The target is a type III secretion system (T3SS) SseB-like protein from Promicromonospora.

Target sequence: MTASSEIIPDHPLVDDAALLALAELLHGGIRPRRRTLWFVLLDGERRPLPVVVPVDLVPELPDPLGVDNLGRSWHQILRGEPGASVVLMLERPGPGDPSFEDRAWHAALRSAAAEQGLTVAAFFLATADGVAALAPEEAPAPDDARAADGAAPGPVTGVRPRWPRAVPTRRR

Starting minibinder sequence: GILAAVNVTSRAGRVRIEVSRYSPDSLRVVLNIKPRPGSGRPVVRVRVYWRADLAERYPRRLLAELVRRLANL

In silico complex, binder last:
């Protein structure tokens, strides 16, 4: 498979198909043997910067200091450019069903980007089953946004699960 | 060819940084981060591919800052 930096697109990546194509290009059809976090920065016109960064051997769970340093690095490179974003891909061995650790990485990286005013354009998971986008955990914020604001007198049981998203179902 | 290689100490551990020319207009930086003994943290390898022909918008100081931050993963 081709080296990623030689063929990084030089045009705006304006839709999900273009973002997936980038992720598949970086993945190269190779079954992952190690945990590697990839990122590509997009400028305000969604053009990839000519920088591709695989970070090999990342831990199973996100390291807060490392994730904070990543977010700050993205900010410094992009200089606070309005509309800038990052494309992320976590490569790891095993089946494609998202794991707790995958979702922990996803959440931590989105939080680090948000701290820097940066949007995550997409998060991909690359596994033995190929490349697939992983959507963020959707916080329910329909008409209940105000109720949620005043609801949790006891955060231990309210919105704070004892297990990650495994709090035994909030019955509708 | 290799343009620079240096070993530094960071909060993450000992870091070997190797800079080379990837193509006439591109640089490649490899960071091998060997954590401090007893820290429990894994060895991490970071590769950075950078197009130098965009230096007017993305000067090499920003590459250096990115590399410095990544050395502390």

All structures and binding effects described here are computed predictions, not laboratory measurements.

## Candidate 1: P59->Y

Binder P59 lies in a loop and has no steady contact with the target. The predicted outcome of P59->Y for target engagement is a loss relative to the parent sequence, the best design so far. The candidate cannot be placed reliably on the target, possibly because the rigid proline helps shape the loop. P59 stays.

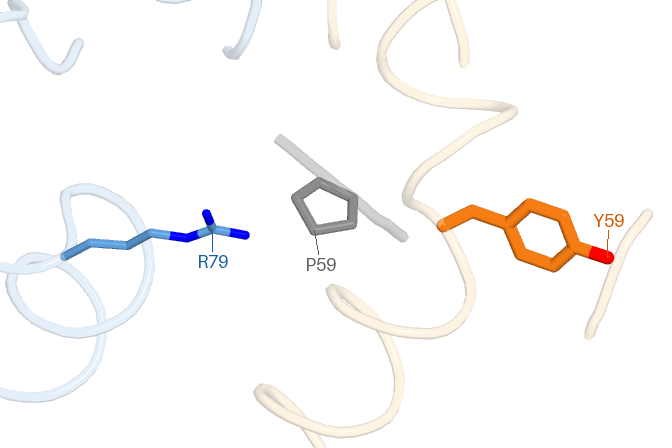
P59->Y overlaid on the parent pose near target R79, with the old side chain gray, the new one orange and target residues blue. Only one of the repeated predictions is pictured each time, with dashes for its possible hydrogen bonds; the text counts only contacts that most of the models share.

## Candidate 2: Y58->Q

Binder Y58, in the same loop, rests against target L49. Predicted binding after Y58->Q is worse than that of the parent sequence. No dependable binding mode emerges, and polar glutamine probably covers the leucine less well than an aromatic ring. The edit is dropped.

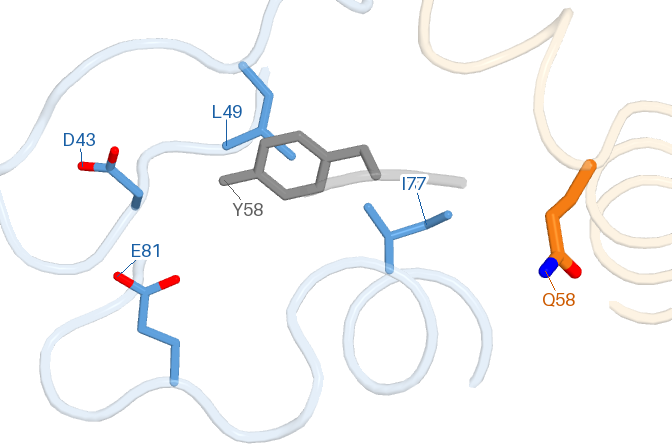
Y58->Q overlaid on the parent pose, with target D43, L49, I77 and E81.

## Candidate 3: V48->A

Binder V48 sits in strand 4, which pairs with a target strand, and contacts target V53. Adding V48->A should make binding weaker. The binder's placement becomes uncertain, suggesting that alanine is too small to fill this hydrophobic site or less suited to a strand. V48 stays.

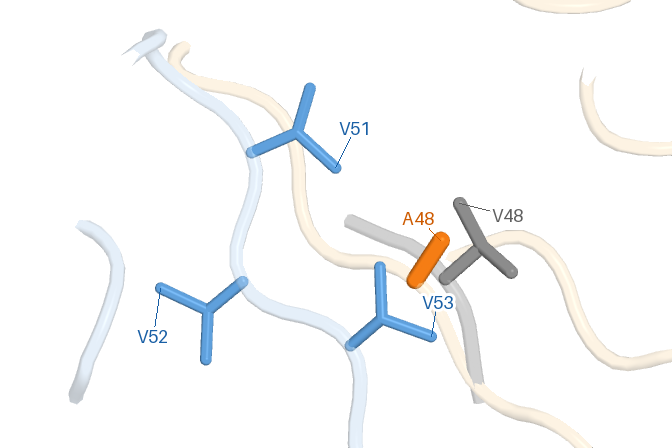
V48->A with target V51, V52 and V53.

## Candidate 4: L63->I

Binder L63, in the helix, makes no consistent target contact. Judged against the parent sequence, L63->I confers essentially no change in predicted binding. The binder shifts: I63 meets target V51, while binder R51 loses its packing against target P50. These changes may offset each other, and the edit is not kept.

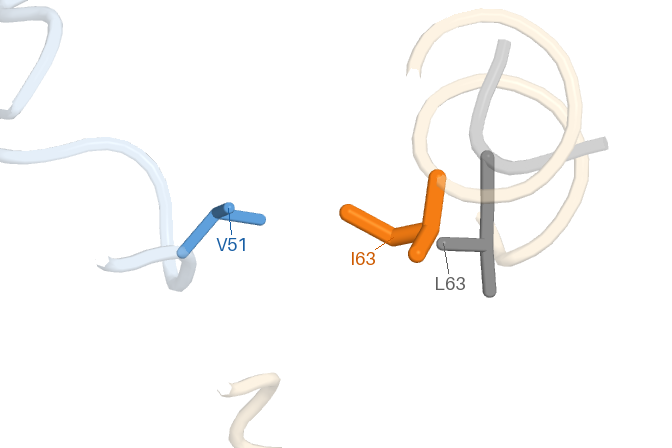
L63->I with target V51.

## Candidate 5: R47->K

Binder R47, in strand 4, lies against target P54, shares a backbone hydrogen bond with it and forms a salt bridge with target D56. The modelled outcome of R47->K is little change in engagement. Lysine preserves these interactions, probably because it is also long and positive. Binder R41 and P42 gain contact with target L65 and P59, respectively, without evident benefit. R47 stays.

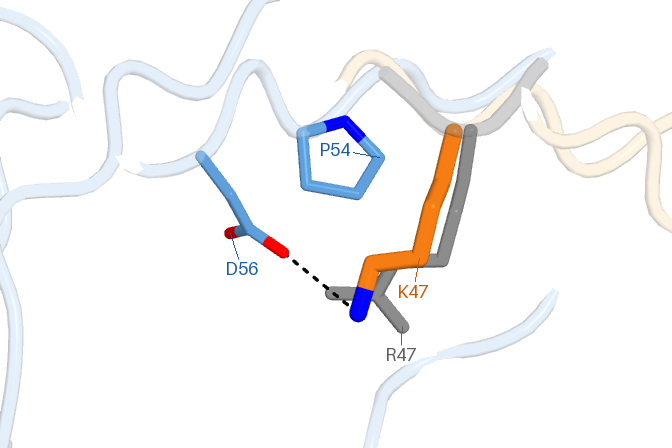
R47->K with target P54 and D56.

## Candidate 6: R57->S

Binder R57 is a loop residue with no stable partner on the target. Computed binding after R57->S is far worse than that of the parent sequence. The candidate finds no reliable position, and the parent's contacts do not explain so large a loss. R57 stays.

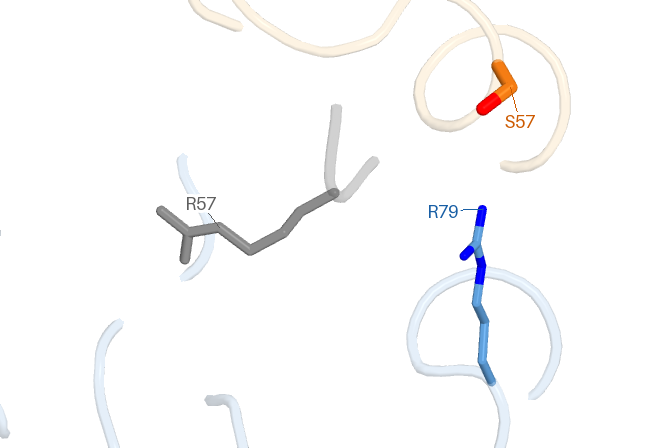
R57->S overlaid on the parent pose, with target R79.

## Candidate 7: L73->H

The binder's C-terminal L73 nestles against target V55 and L70. Adding L73->H is expected to make binding much weaker. The complex is no longer well defined, probably because a polar imidazole ring suits this hydrophobic patch poorly. The edit is discarded.

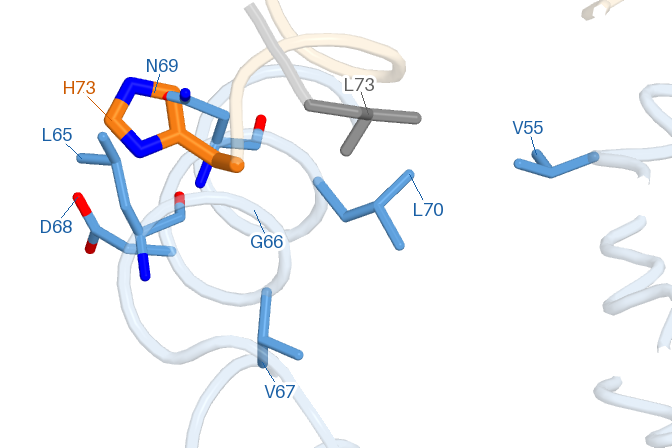
L73->H overlaid on the parent pose, with target V55 and L65 through L70.

## Candidate 8: P59->W

This edit puts tryptophan at binder P59, the loop proline without a steady target contact. Judged against the parent sequence, P59->W confers greatly diminished predicted binding. As with tyrosine, the placement is uncertain. Both results suggest that the loop needs proline's constraint or cannot accommodate a bulky ring. P59 stays.

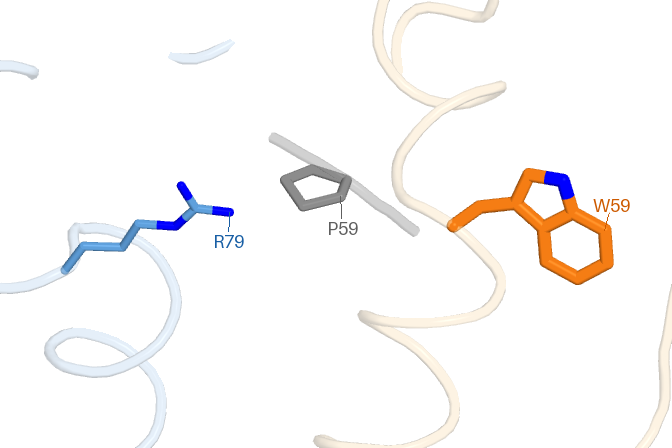
P59->W overlaid on the parent pose, with target R79.

## Candidate 9: L73->Q

Glutamine replaces binder L73, the terminal contact with target V55 and L70. The predicted outcome of L73->Q for engagement is a loss. Again no trustworthy arrangement results. Glutamine is flexible and near leucine in size, so polarity is the likely liability it shares with histidine. L73 stays.

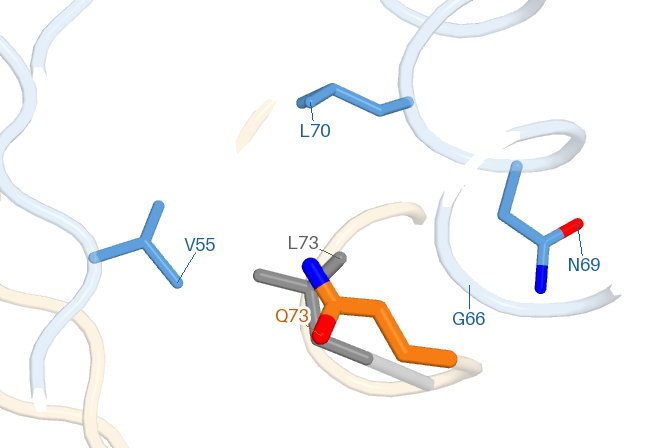
L73->Q with target V55, G66, N69 and L70.

## Candidate 10: V44->L

Binder V44, in strand 4, only grazes target V55 and D56. Predicted binding after V44->L is far better than that of the parent sequence. L44 reaches target V58, while binder R41 gains contact with target D63 and L65, and binder P42 with target P59. The longer side chain probably fills hydrophobic space that valine leaves open. This candidate becomes the parent sequence.

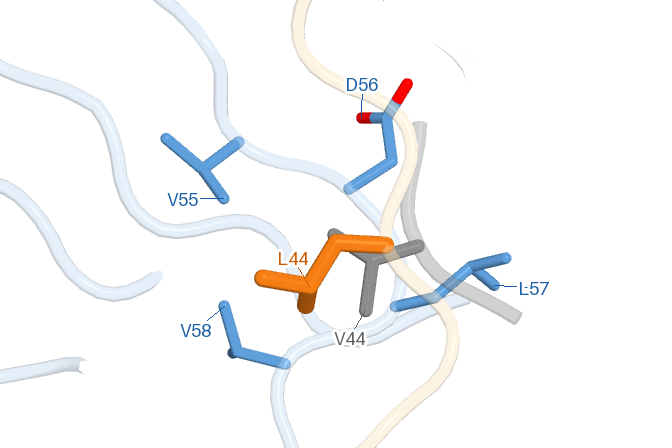
V44->L with target V55, D56, L57 and V58.

## Candidate 11: R28->D

Binder R28, in strand 3, has no persistent target contact. Adding R28->D is predicted to make binding much weaker. D28 also lacks a steady partner. Binder V48 and Y49 gain contact with target V51 and V52, but binder S26 loses its hydrogen bond to target S5, and binder R41 leaves target D63 and L65. The charge reversal may act indirectly, by altering how the binder sits. R28 stays.

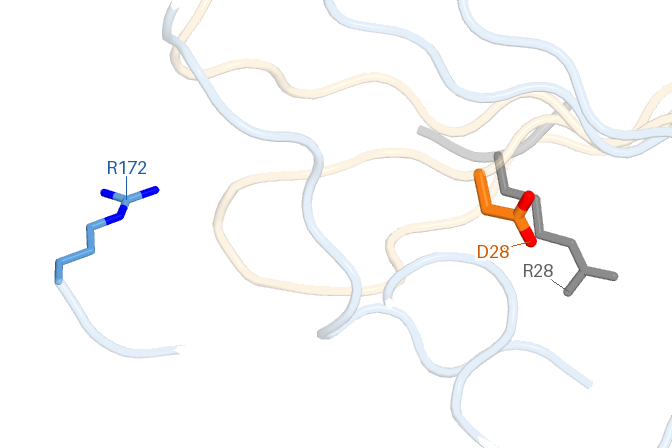
R28->D with target R172.

## Candidate 12: S26->I

Binder S26, also in strand 3, hydrogen-bonds to target S5. Judged against the parent sequence, S26->I confers improved predicted binding. I26 only brushes target I7 and I8. Binder R51 trades target S5 for contact with target I8 and a salt bridge to target D10, while binder Y58 loses a hydrogen bond to target D43. The benefit may come from a nonpolar neighbor for the isoleucines, or from repositioning R51. The edit is carried forward.

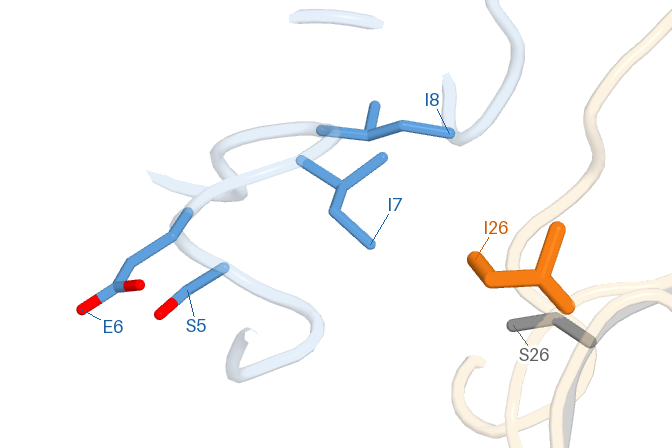
S26->I with target S5, E6, I7 and I8.

## Candidate 13: Y58->F

Binder loop residue Y58 now contacts target L49 and P50. The computed outcome of Y58->F for engagement is an improvement. F58 keeps these contacts and adds target V51 and I77, suggesting that the ring settles further into the hydrophobic patch without its hydroxyl. Binder L54 meets target D10, and binder R57 takes over the D10 salt bridge from R51, although binder R41 and W50 lose some packing. The edit joins the parent sequence.

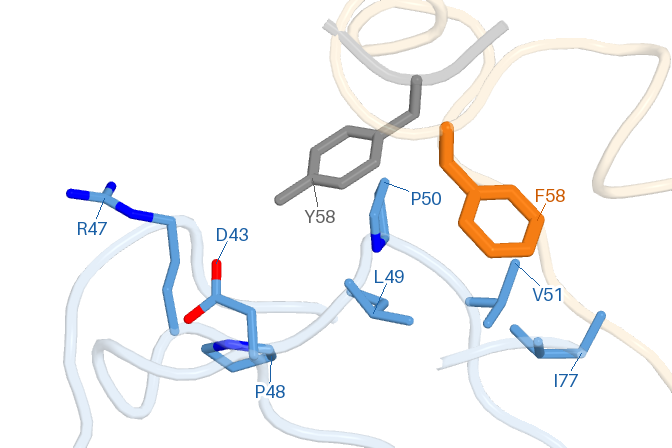
Y58->F with target D43, R47, P48, L49, P50, V51 and I77.

## Candidate 14: L62->G

Binder L62, in the helix, leans on target I77. Predicted binding after L62->G is on par with that of the parent sequence. G62 hardly reaches I77, but binder F58 and L66 may cover that residue well enough. The edit is not adopted.

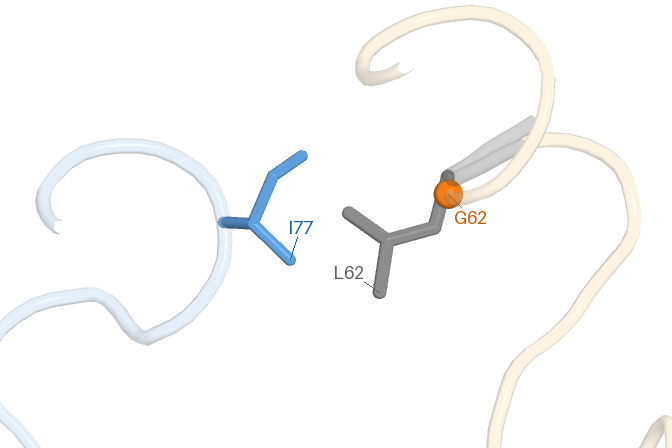
L62->G with target I77.

## Candidate 15: R47->Y

In strand 4, binder R47 engages target P54 and D56 but lies near the like charge of target R34. Adding R47->Y is expected to leave binding about the same. Y47 keeps the backbone bond and packing with P54, while the salt bridges from binder positions 45 and 47 to D56 disappear. Together with the lysine result, this suggests that pairing and packing matter more here than charge. R47 stays.

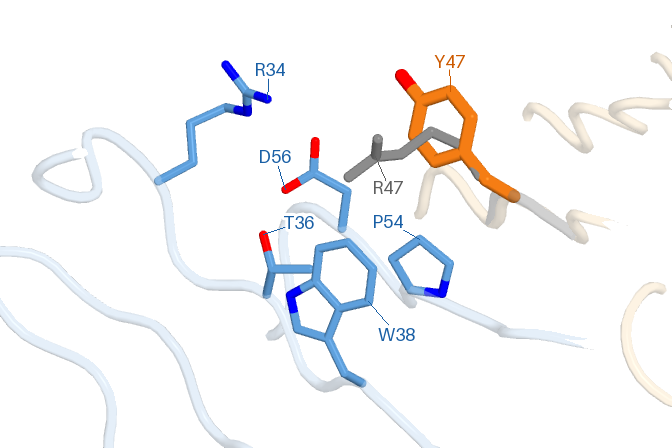
R47->Y with target R34, T36, W38, P54 and D56.

## Candidate 16: R45->E

Binder R45, in strand 4, meets target D56 through a backbone hydrogen bond, packing and a salt bridge. Judged against the parent sequence, R45->E confers no appreciable change in predicted binding. E45 retains the backbone bond and forms a salt bridge with target R34, which may balance repulsion from D56. The parent sequence is unchanged.

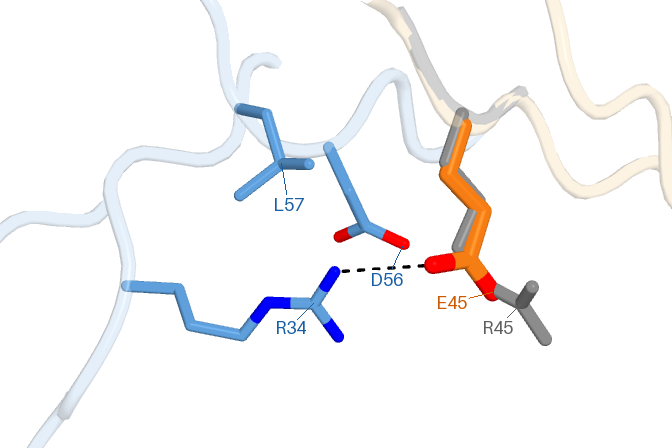
R45->E with target R34, D56 and L57.

## Final design and target preferences

The best design combines V44->L, S26->I and Y58->F. Its interface is modelled with confidence, and it is predicted to bind far better than the start.

Final sequence: GILAAVNVTSRAGRVRIEVSRYSPDILRVVLNIKPRPGSGRPVLRVRVYWRADLAERFPRRLLAELVRRLANL

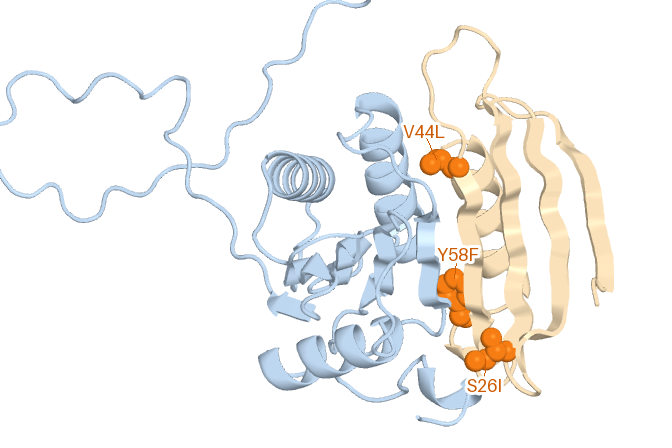
The final complex, with the target pale blue, the binder pale orange and side chains that differ from the start as orange spheres.

The predictions favor a binder whose residues 45, 47, 49 and 51 pair through the backbone with target D56, P54, V52 and P50, flanked by hydrophobic side chains of sufficient size. Leucine at binder position 44 reaches target V55 and V58, and valine at 48 covers target V53. Phenylalanine at 58 suits the target patch of L49, P50, V51 and I77. Isoleucine is preferred to serine at 26, beside target I7, and leucine is favored at 73, against target L70.

Binder positions 45, 47, 62 and 63 tolerate the substitutions tried, without predicted gain. The predictions disfavor alanine at 48, glutamine at 58, polar residues at 73 and large aromatics in place of binder P59. They also favor keeping binder R28 and R57, whose replacements are costly even when the original residue has no steady contact with the target.